# Substitutions in a minibinder against a glutaredoxin domain-containing protein

The target is a glutaredoxin domain-containing protein from the CS clade.

Target sequence: MALRCNMRPVSAATTSRRSAIAVTKPASVSRNFAVRVSASAGPVNGMSPELKKSIDDLIATNKIVVFMKGTRQFPMCGFSNTVVQILNVMEVPYQTVNILEDDAVRSGMKEYSQWPTFPQVYINGEFFGGCDIMIEAYQSGELKEQLEIALNS

Starting minibinder, 76 residues: SKEERILRLKMLKEMILALIKRANEFIEEYEKNGKVDIKEFEAFLRLIERVFRYMGRYFLKNKEYFSKEEIEEVLQ

Folding the sequences together gives this model.
Amino acid sequence: MALRCNMRPVSAATTSRRSAIAVTKPASVSRNFAVRVSASAGPVNGMSPELKKSIDDLIATNKIVVFMKGTRQFPMCGFSNTVVQILNVMEVPYQTVNILEDDAVRSGMKEYSQWPTFPQVYINGEFFGGCDIMIEAYQSGELKEQLEIALNS
Amino acid sequence: SKEERILRLKMLKEMILALIKRANEFIEEYEKNGKVDIKEFEAFLRLIERVFRYMGRYFLKNKEYFSKEEIEEVLQ
Repeated sequence: MALRCNMRPVSAATTSRRSAIAVTKPASVSRNFAVRVSASAGPVNGMSPELKKSIDDLIATNKIVVFMKGTRQFPMCGFSNTVVQILNVMEVPYQTVNILEDDAVRSGMKEYSQWPTFPQVYINGEFFGGCDIMIEAYQSGELKEQLEIALNS
Repeated sequence: SKEERILRLKMLKEMILALIKRANEFIEEYEKNGKVDIKEFEAFLRLIERVFRYMGRYFLKNKEYFSKEEIEEVLQ
């Protein structure tokens, strides 16, 4: 009942739906940072500046980042699972972002990466590709070379 | 199988369309600013190389003709 004194400006406070993006623990050393970004309801013409900053920082500070459906422990999609399995076999540390938890991240990453599907893999700050590209790079040996470069730079 | 070939071709189409979209953005940036970010452009060229390498290996692995109907379904 005291809600009448907080009409529309209070409802705008729900834009604090911003949250950290969730990431998972790397295999060896670094602490995983959970970063979750709250989605605003309705259509988004791109990322909010705060979301873009968070994504920029995540990609810049982590050698390998995977935007995927589900978590690394429980992938929700066969394509996402395949990428996780490849990275696990290669025994490299990587961060994951579960795009199913946040529609703003899911839609925003399609524009951010200029790539229409998930998973989306970033290596050393650069968009690398999705599942099929990861498979090809793994089979050709290019992925091993790129991961070694990234982890030793 | 036929369903797998069609799926692979559709995924290739999506990759190519994404590359074309990105190329157009570089063209627009150049027309507006007289230059493009060289690191972003080099990253784009590396992505193109990865997509084309995937294309080559897919075709060599499968060694099959795609029917006219399969191609038309993907290109619609």

Every structure here is a prediction, and the effect of each substitution on binding is computed rather than measured.

1. L47A scores far below the starting design, our first reference. L47, on the binder's second helix, rests against the target's aromatic W115 and F127, and with alanine there the model cannot place the binder reliably. A single methyl group is probably too small to cover this hydrophobic patch.

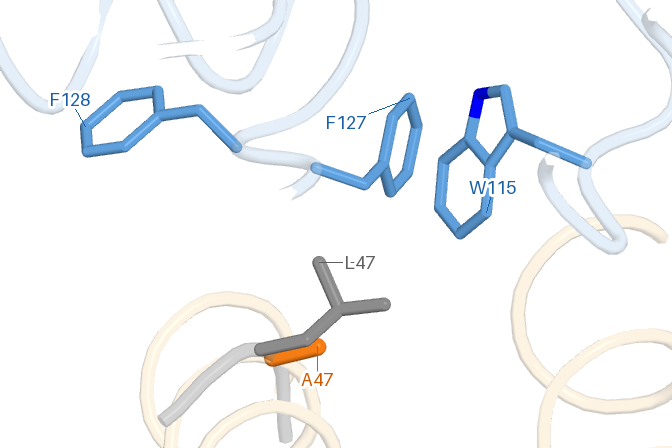
L47A is laid onto the earlier pose, with the old side chain in gray, the new one in orange and target W115, F127 and F128 in blue. Throughout, dashed lines are the polar contacts of just the one model drawn; the text counts only contacts that most of the models share.

2. M11R ranks far better and becomes the reference. On the first helix, methionine lies against target F79 and D132. Arginine keeps the F79 contact and forms a salt bridge with D132, while binder R8 loses its own bridge to that aspartate. Position 11 seems the better place for the charge, since one long side chain can serve both partners.

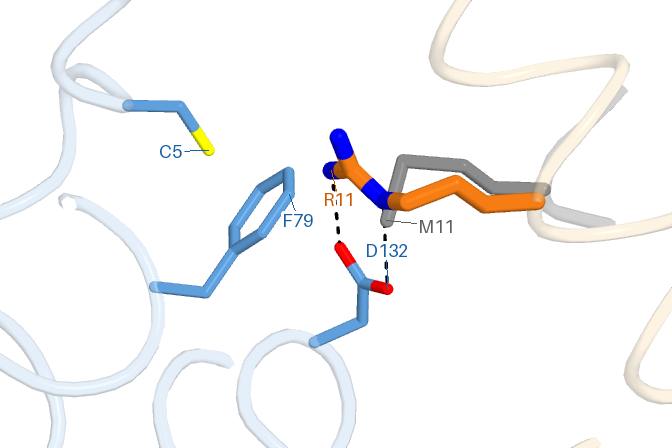
M11R is shown with target F79 and D132.

3. With R57L, the design is expected to be a weaker binder. In the reference, R57 pairs with target E136 and also reaches Q139 and S140. Leucine still touches E136, but this polar stretch of helix appears to suit a longer, positively charged side chain.

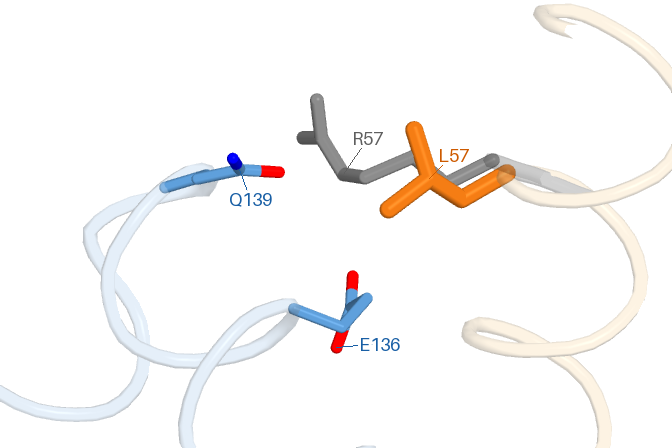
R57L appears beside target E136 and Q139, with the old binder laid onto the new pose.

4. R53P ranks far worse. R53 leans on target E136 and makes a salt bridge with E142, whereas proline only grazes E136. Binder R50 also loses its bridge to target E126, and new contacts from binder L7 and V51 do not compensate. Proline lacks a backbone hydrogen-bond donor, so it may disturb the second helix as well.

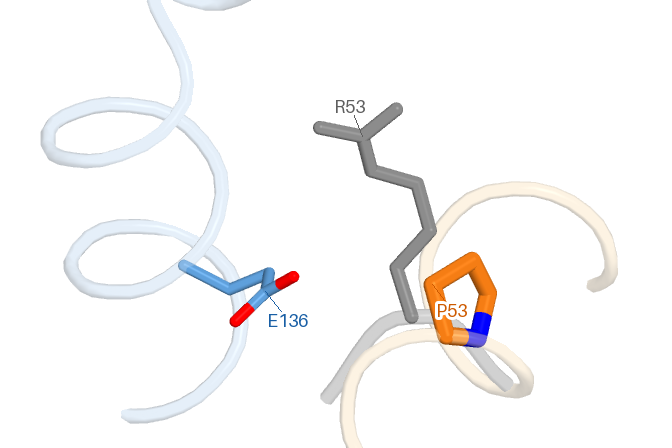
R53P is drawn near target E136, with the old binder laid onto the new pose.

5. The pair E25D/R50H is far less likely to bind, by the model, which finds no dependable placement for it. In the reference, E25 touches target Q114. R50 forms a salt bridge with target E126, hydrogen-bonds to the backbone of F127 and F128, and lies against F128, I133 and E142. Histidine, shorter and mostly neutral, could hardly do all that, though this trial cannot separate the two substitutions.

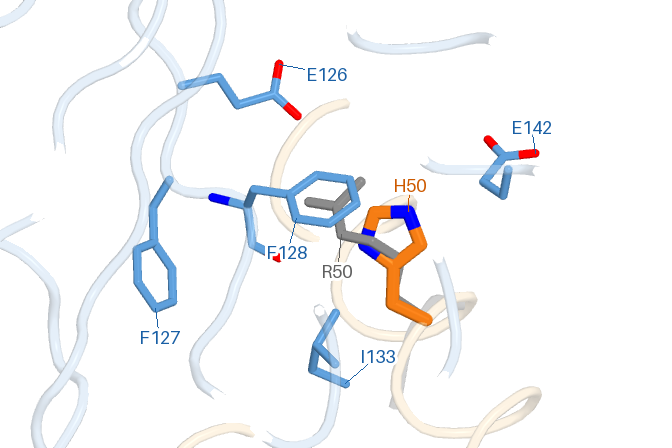
R50H is shown among target E126, F127, F128, I133 and E142.

6. E25Q scores above the reference and is carried forward with M11R. The glutamate touches target Q114 but sits close to another negative charge, target E111. Glutamine keeps the same reach, drops the charge and gains a hydrogen bond to Q114. Those benefits apparently outweigh the contact lost between binder R57 and target Q139.

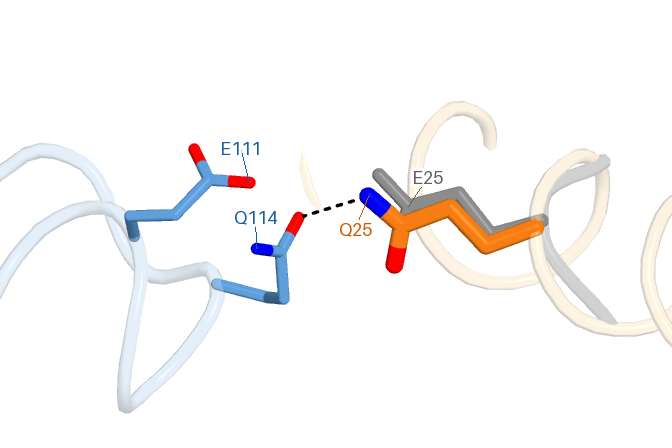
E25Q appears with target E111 and Q114, the old binder laid onto the new pose.

7. E14R is expected to be a far weaker binder. E14, on the first helix, only brushes target P116 and T117, yet with arginine the model settles on no trustworthy complex. Such light contacts do not explain so large a drop.

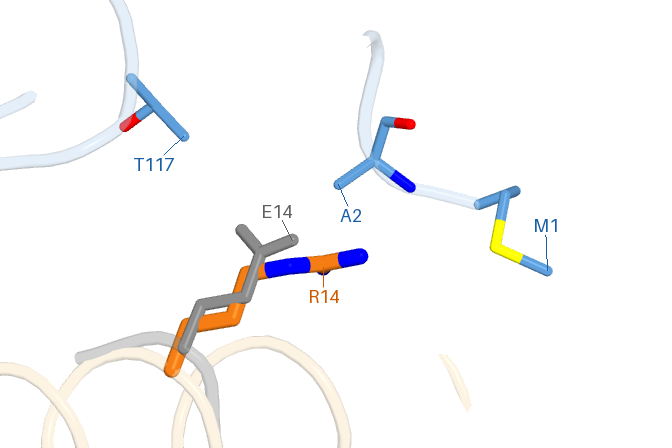
E14R is laid onto the earlier pose near target M1, A2 and T117.

8. R11M, which restores the starting residue, ranks worse. The salt bridge to target D132 disappears, and methionine makes only glancing contact with that residue and F79. This agrees with trial 2 and supports a positive charge at position 11.

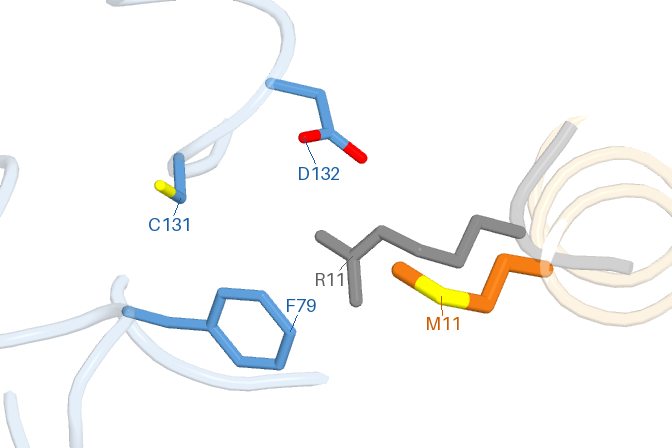
R11M is shown beside target F79, C131 and D132.

9. E40Q scores about level with the reference and is not kept. Neither glutamate nor glutamine makes a lasting contact with the target from this spot on the second helix, which may be why removing the charge matters so little.

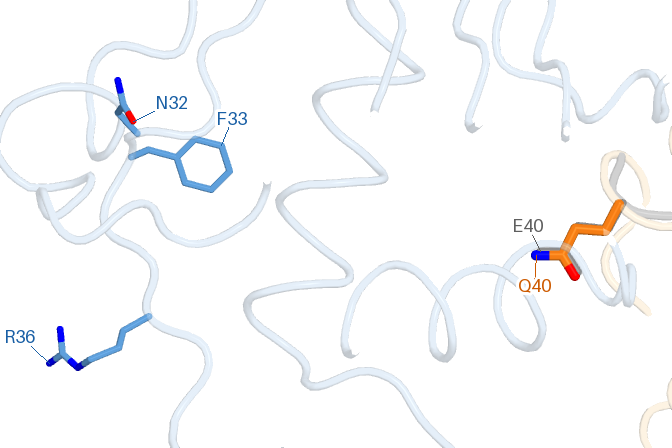
E40Q is drawn with target N32, F33 and R36.

10. R11Y/D37V ranks far worse. Tyrosine touches target D132 but offers no salt bridge and loses F79. The binder shifts, and its M15 comes away from D132. Position 37, in a binder loop, has no steady partner before or after. Losing the arginine is the likelier cause, but an effect of valine on the loop cannot be excluded.

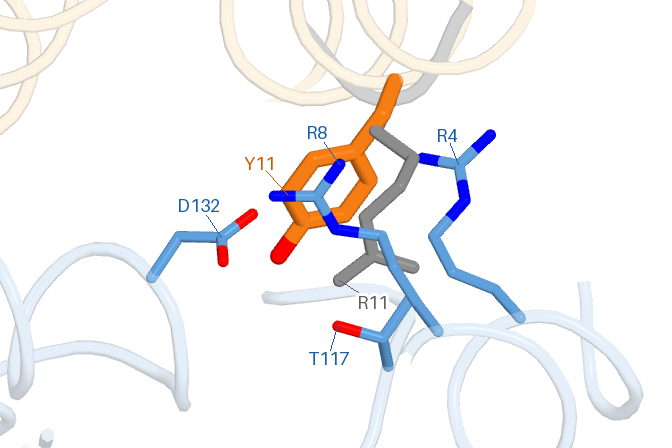
R11Y appears near target T117 and D132, with the old binder laid onto the new pose.

11. Y54F/K61E is more likely to bind, by the model, and both substitutions join the reference. On the second helix, phenylalanine meets the same target residues as tyrosine: D132, I133 and E136. Loop position 61 holds no persistent target contact in either form. Shedding a partly buried hydroxyl might help, but the contacts are unchanged and neither substitution can be credited alone.

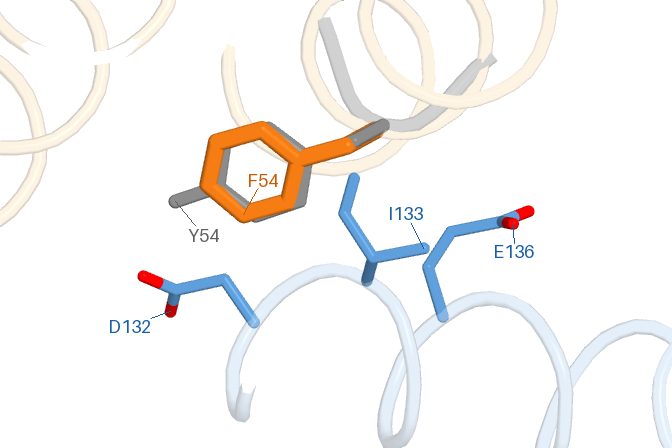
Y54F is shown against target D132, I133 and E136.

12. R46A scores below the reference. Alanine removes a salt bridge from the second helix to target E126, and the binder moves. Its R50 loses both the bridge to E126 and the hydrogen bond to the F127 backbone. Binder K39 now touches E126 and R53 pairs with target E136, without making up the loss. R46 thus seems to help hold R50 in position.

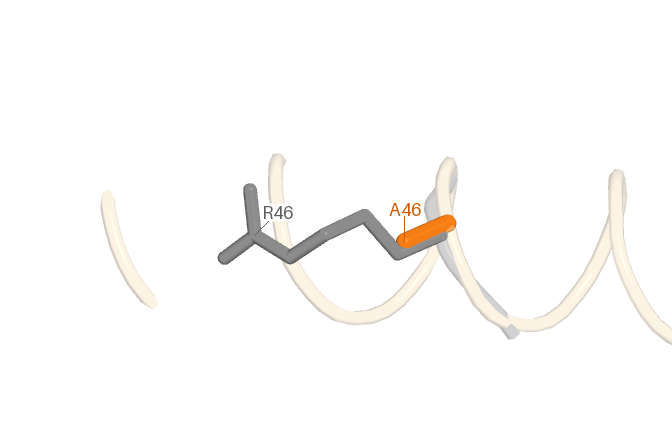
R46A is shown with the old binder laid onto the new pose and no target residue near enough to draw.

13. With E14L, the design ranks far worse. The faint contacts with target P116 and T117 give way to a complex the model cannot predict with confidence. Since a positive and a hydrophobic replacement both fare badly, the glutamate may matter through the binder's own helix or charge balance, which the contacts do not reveal.

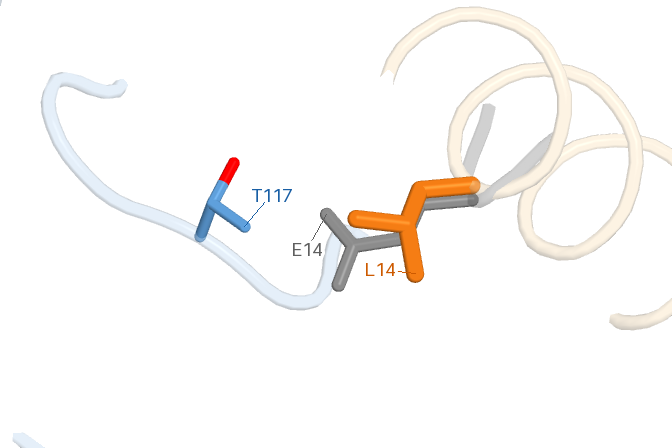
E14L is laid onto the earlier pose beside target T117.

14. E14L/K35S scores far below the reference, again without a reliable placement. K35 lies in a binder loop and has no regular contact with the target. E14L alone is enough for a drop of this kind, and the serine does not rescue it.

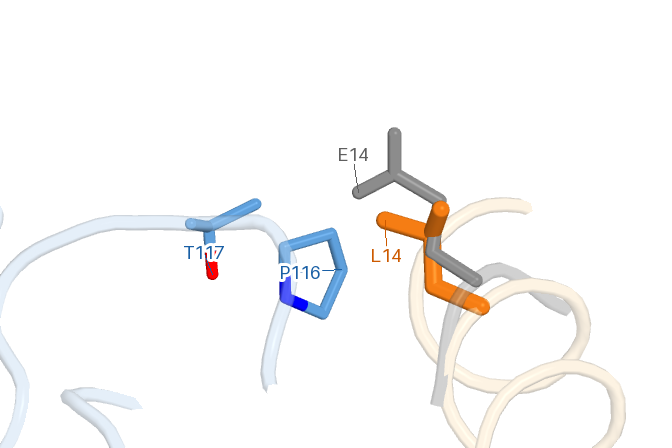
E14L is laid onto the earlier pose with target P116 and T117.

15. R22F/Y58L is expected to be a far weaker binder. On the first helix, phenylalanine keeps the arginine's contact with target Q114 and adds S113. On the second, leucine gives up the tyrosine's contact with target E136 and its hydrogen bond to Q139. The binder shifts, and its R53 leaves E136. The lost contacts point toward position 58, although either substitution could contribute.

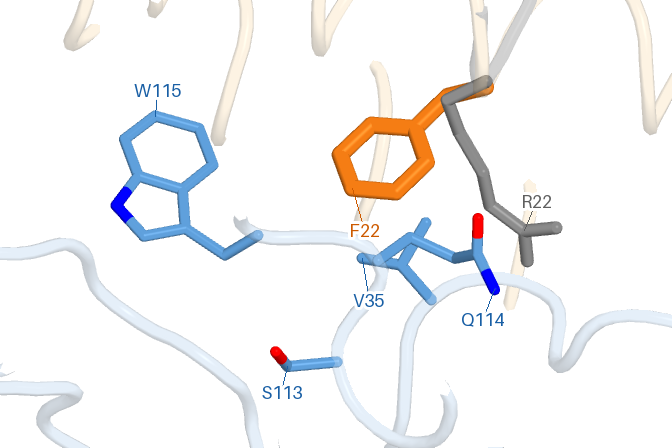
R22F appears with target S113, Q114 and W115, the old binder laid onto the new pose.

16. R50V leaves the design far less likely to bind, by the model, and no convincing complex emerges. Valine's side chain can supply neither the salt bridge to target E126 nor the hydrogen bonds to the F127 and F128 backbone. It is also short and branched close to the main chain, a shape that helices tend to disfavor.

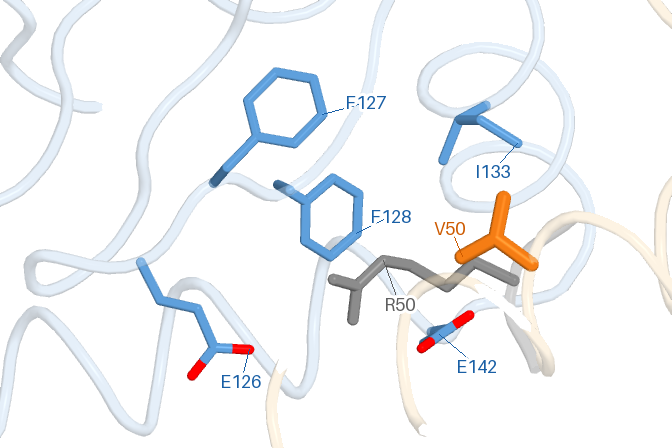
R50V is laid onto the earlier pose among target E126, F127, F128, I133 and E142.

17. R50L ranks far worse. Leucine does nestle against target F128, I133, A137 and E142, but the arginine's polar bonds are gone. The salt bridges from binder R46 to target E126 and from binder R53 to target E142 vanish too. Taken with valine, and less directly histidine, this suggests that the site needs arginine's reach, charge and hydrogen bonding.

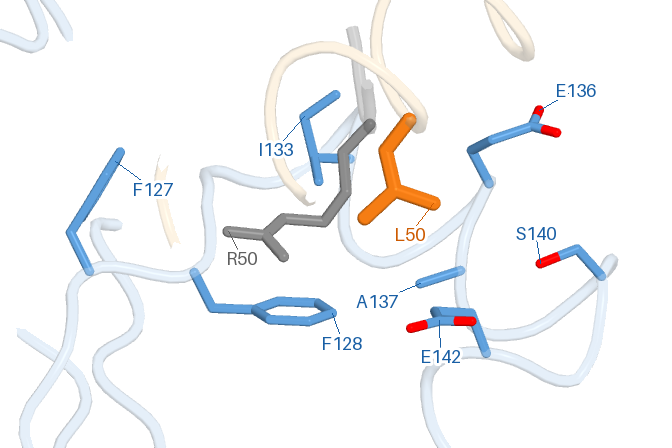
R50L is shown with target F128, I133, A137 and E142.

The best design overall is the reference from trial 11. It carries M11R/E25Q/Y54F/K61E, ranks far better than the start and has a confidently predicted interface.

Final sequence: SKEERILRLKRLKEMILALIKRANQFIEEYEKNGKVDIKEFEAFLRLIERVFRFMGRYFLENKEYFSKEEIEEVLQ

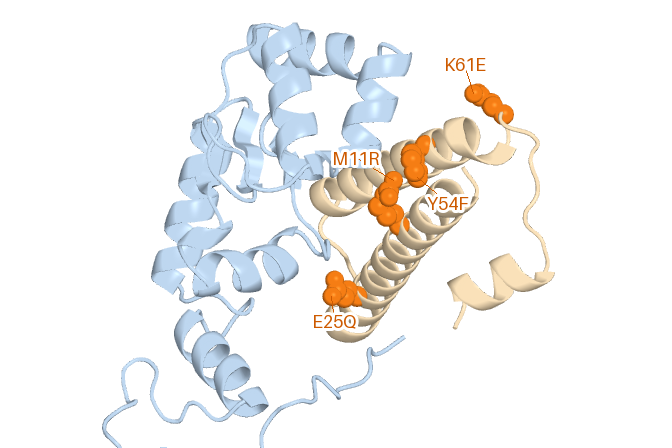
The whole final complex is shown with the target in pale blue, the binder in pale orange and the side chains that differ from the start as orange spheres.

Against this target, the predictions favor arginines facing acidic residues, arranged around a few hydrophobic contacts. On the binder's second helix, R50 engages the target's strand from E126 to F128, while R46, R53 and R57 pair with target E126, E142 and E136 respectively. Position 47 calls for a hydrophobic side chain large enough to cover target W115 and F127. The binder's aromatic F54 and Y58 lie along the target helix from D132 to Q139, though both are tested only in paired substitutions.

On the first helix, the model prefers arginine at 11, facing target F79 and D132, and neutral glutamine at 25, hydrogen-bonded to target Q114. It also favors keeping binder E14, for reasons the contacts leave open. The predictions argue against a negative charge near target E111, proline at binder position 53, a small residue at 47, and trading the salt-bridging arginines for uncharged side chains, even ones that still touch the target.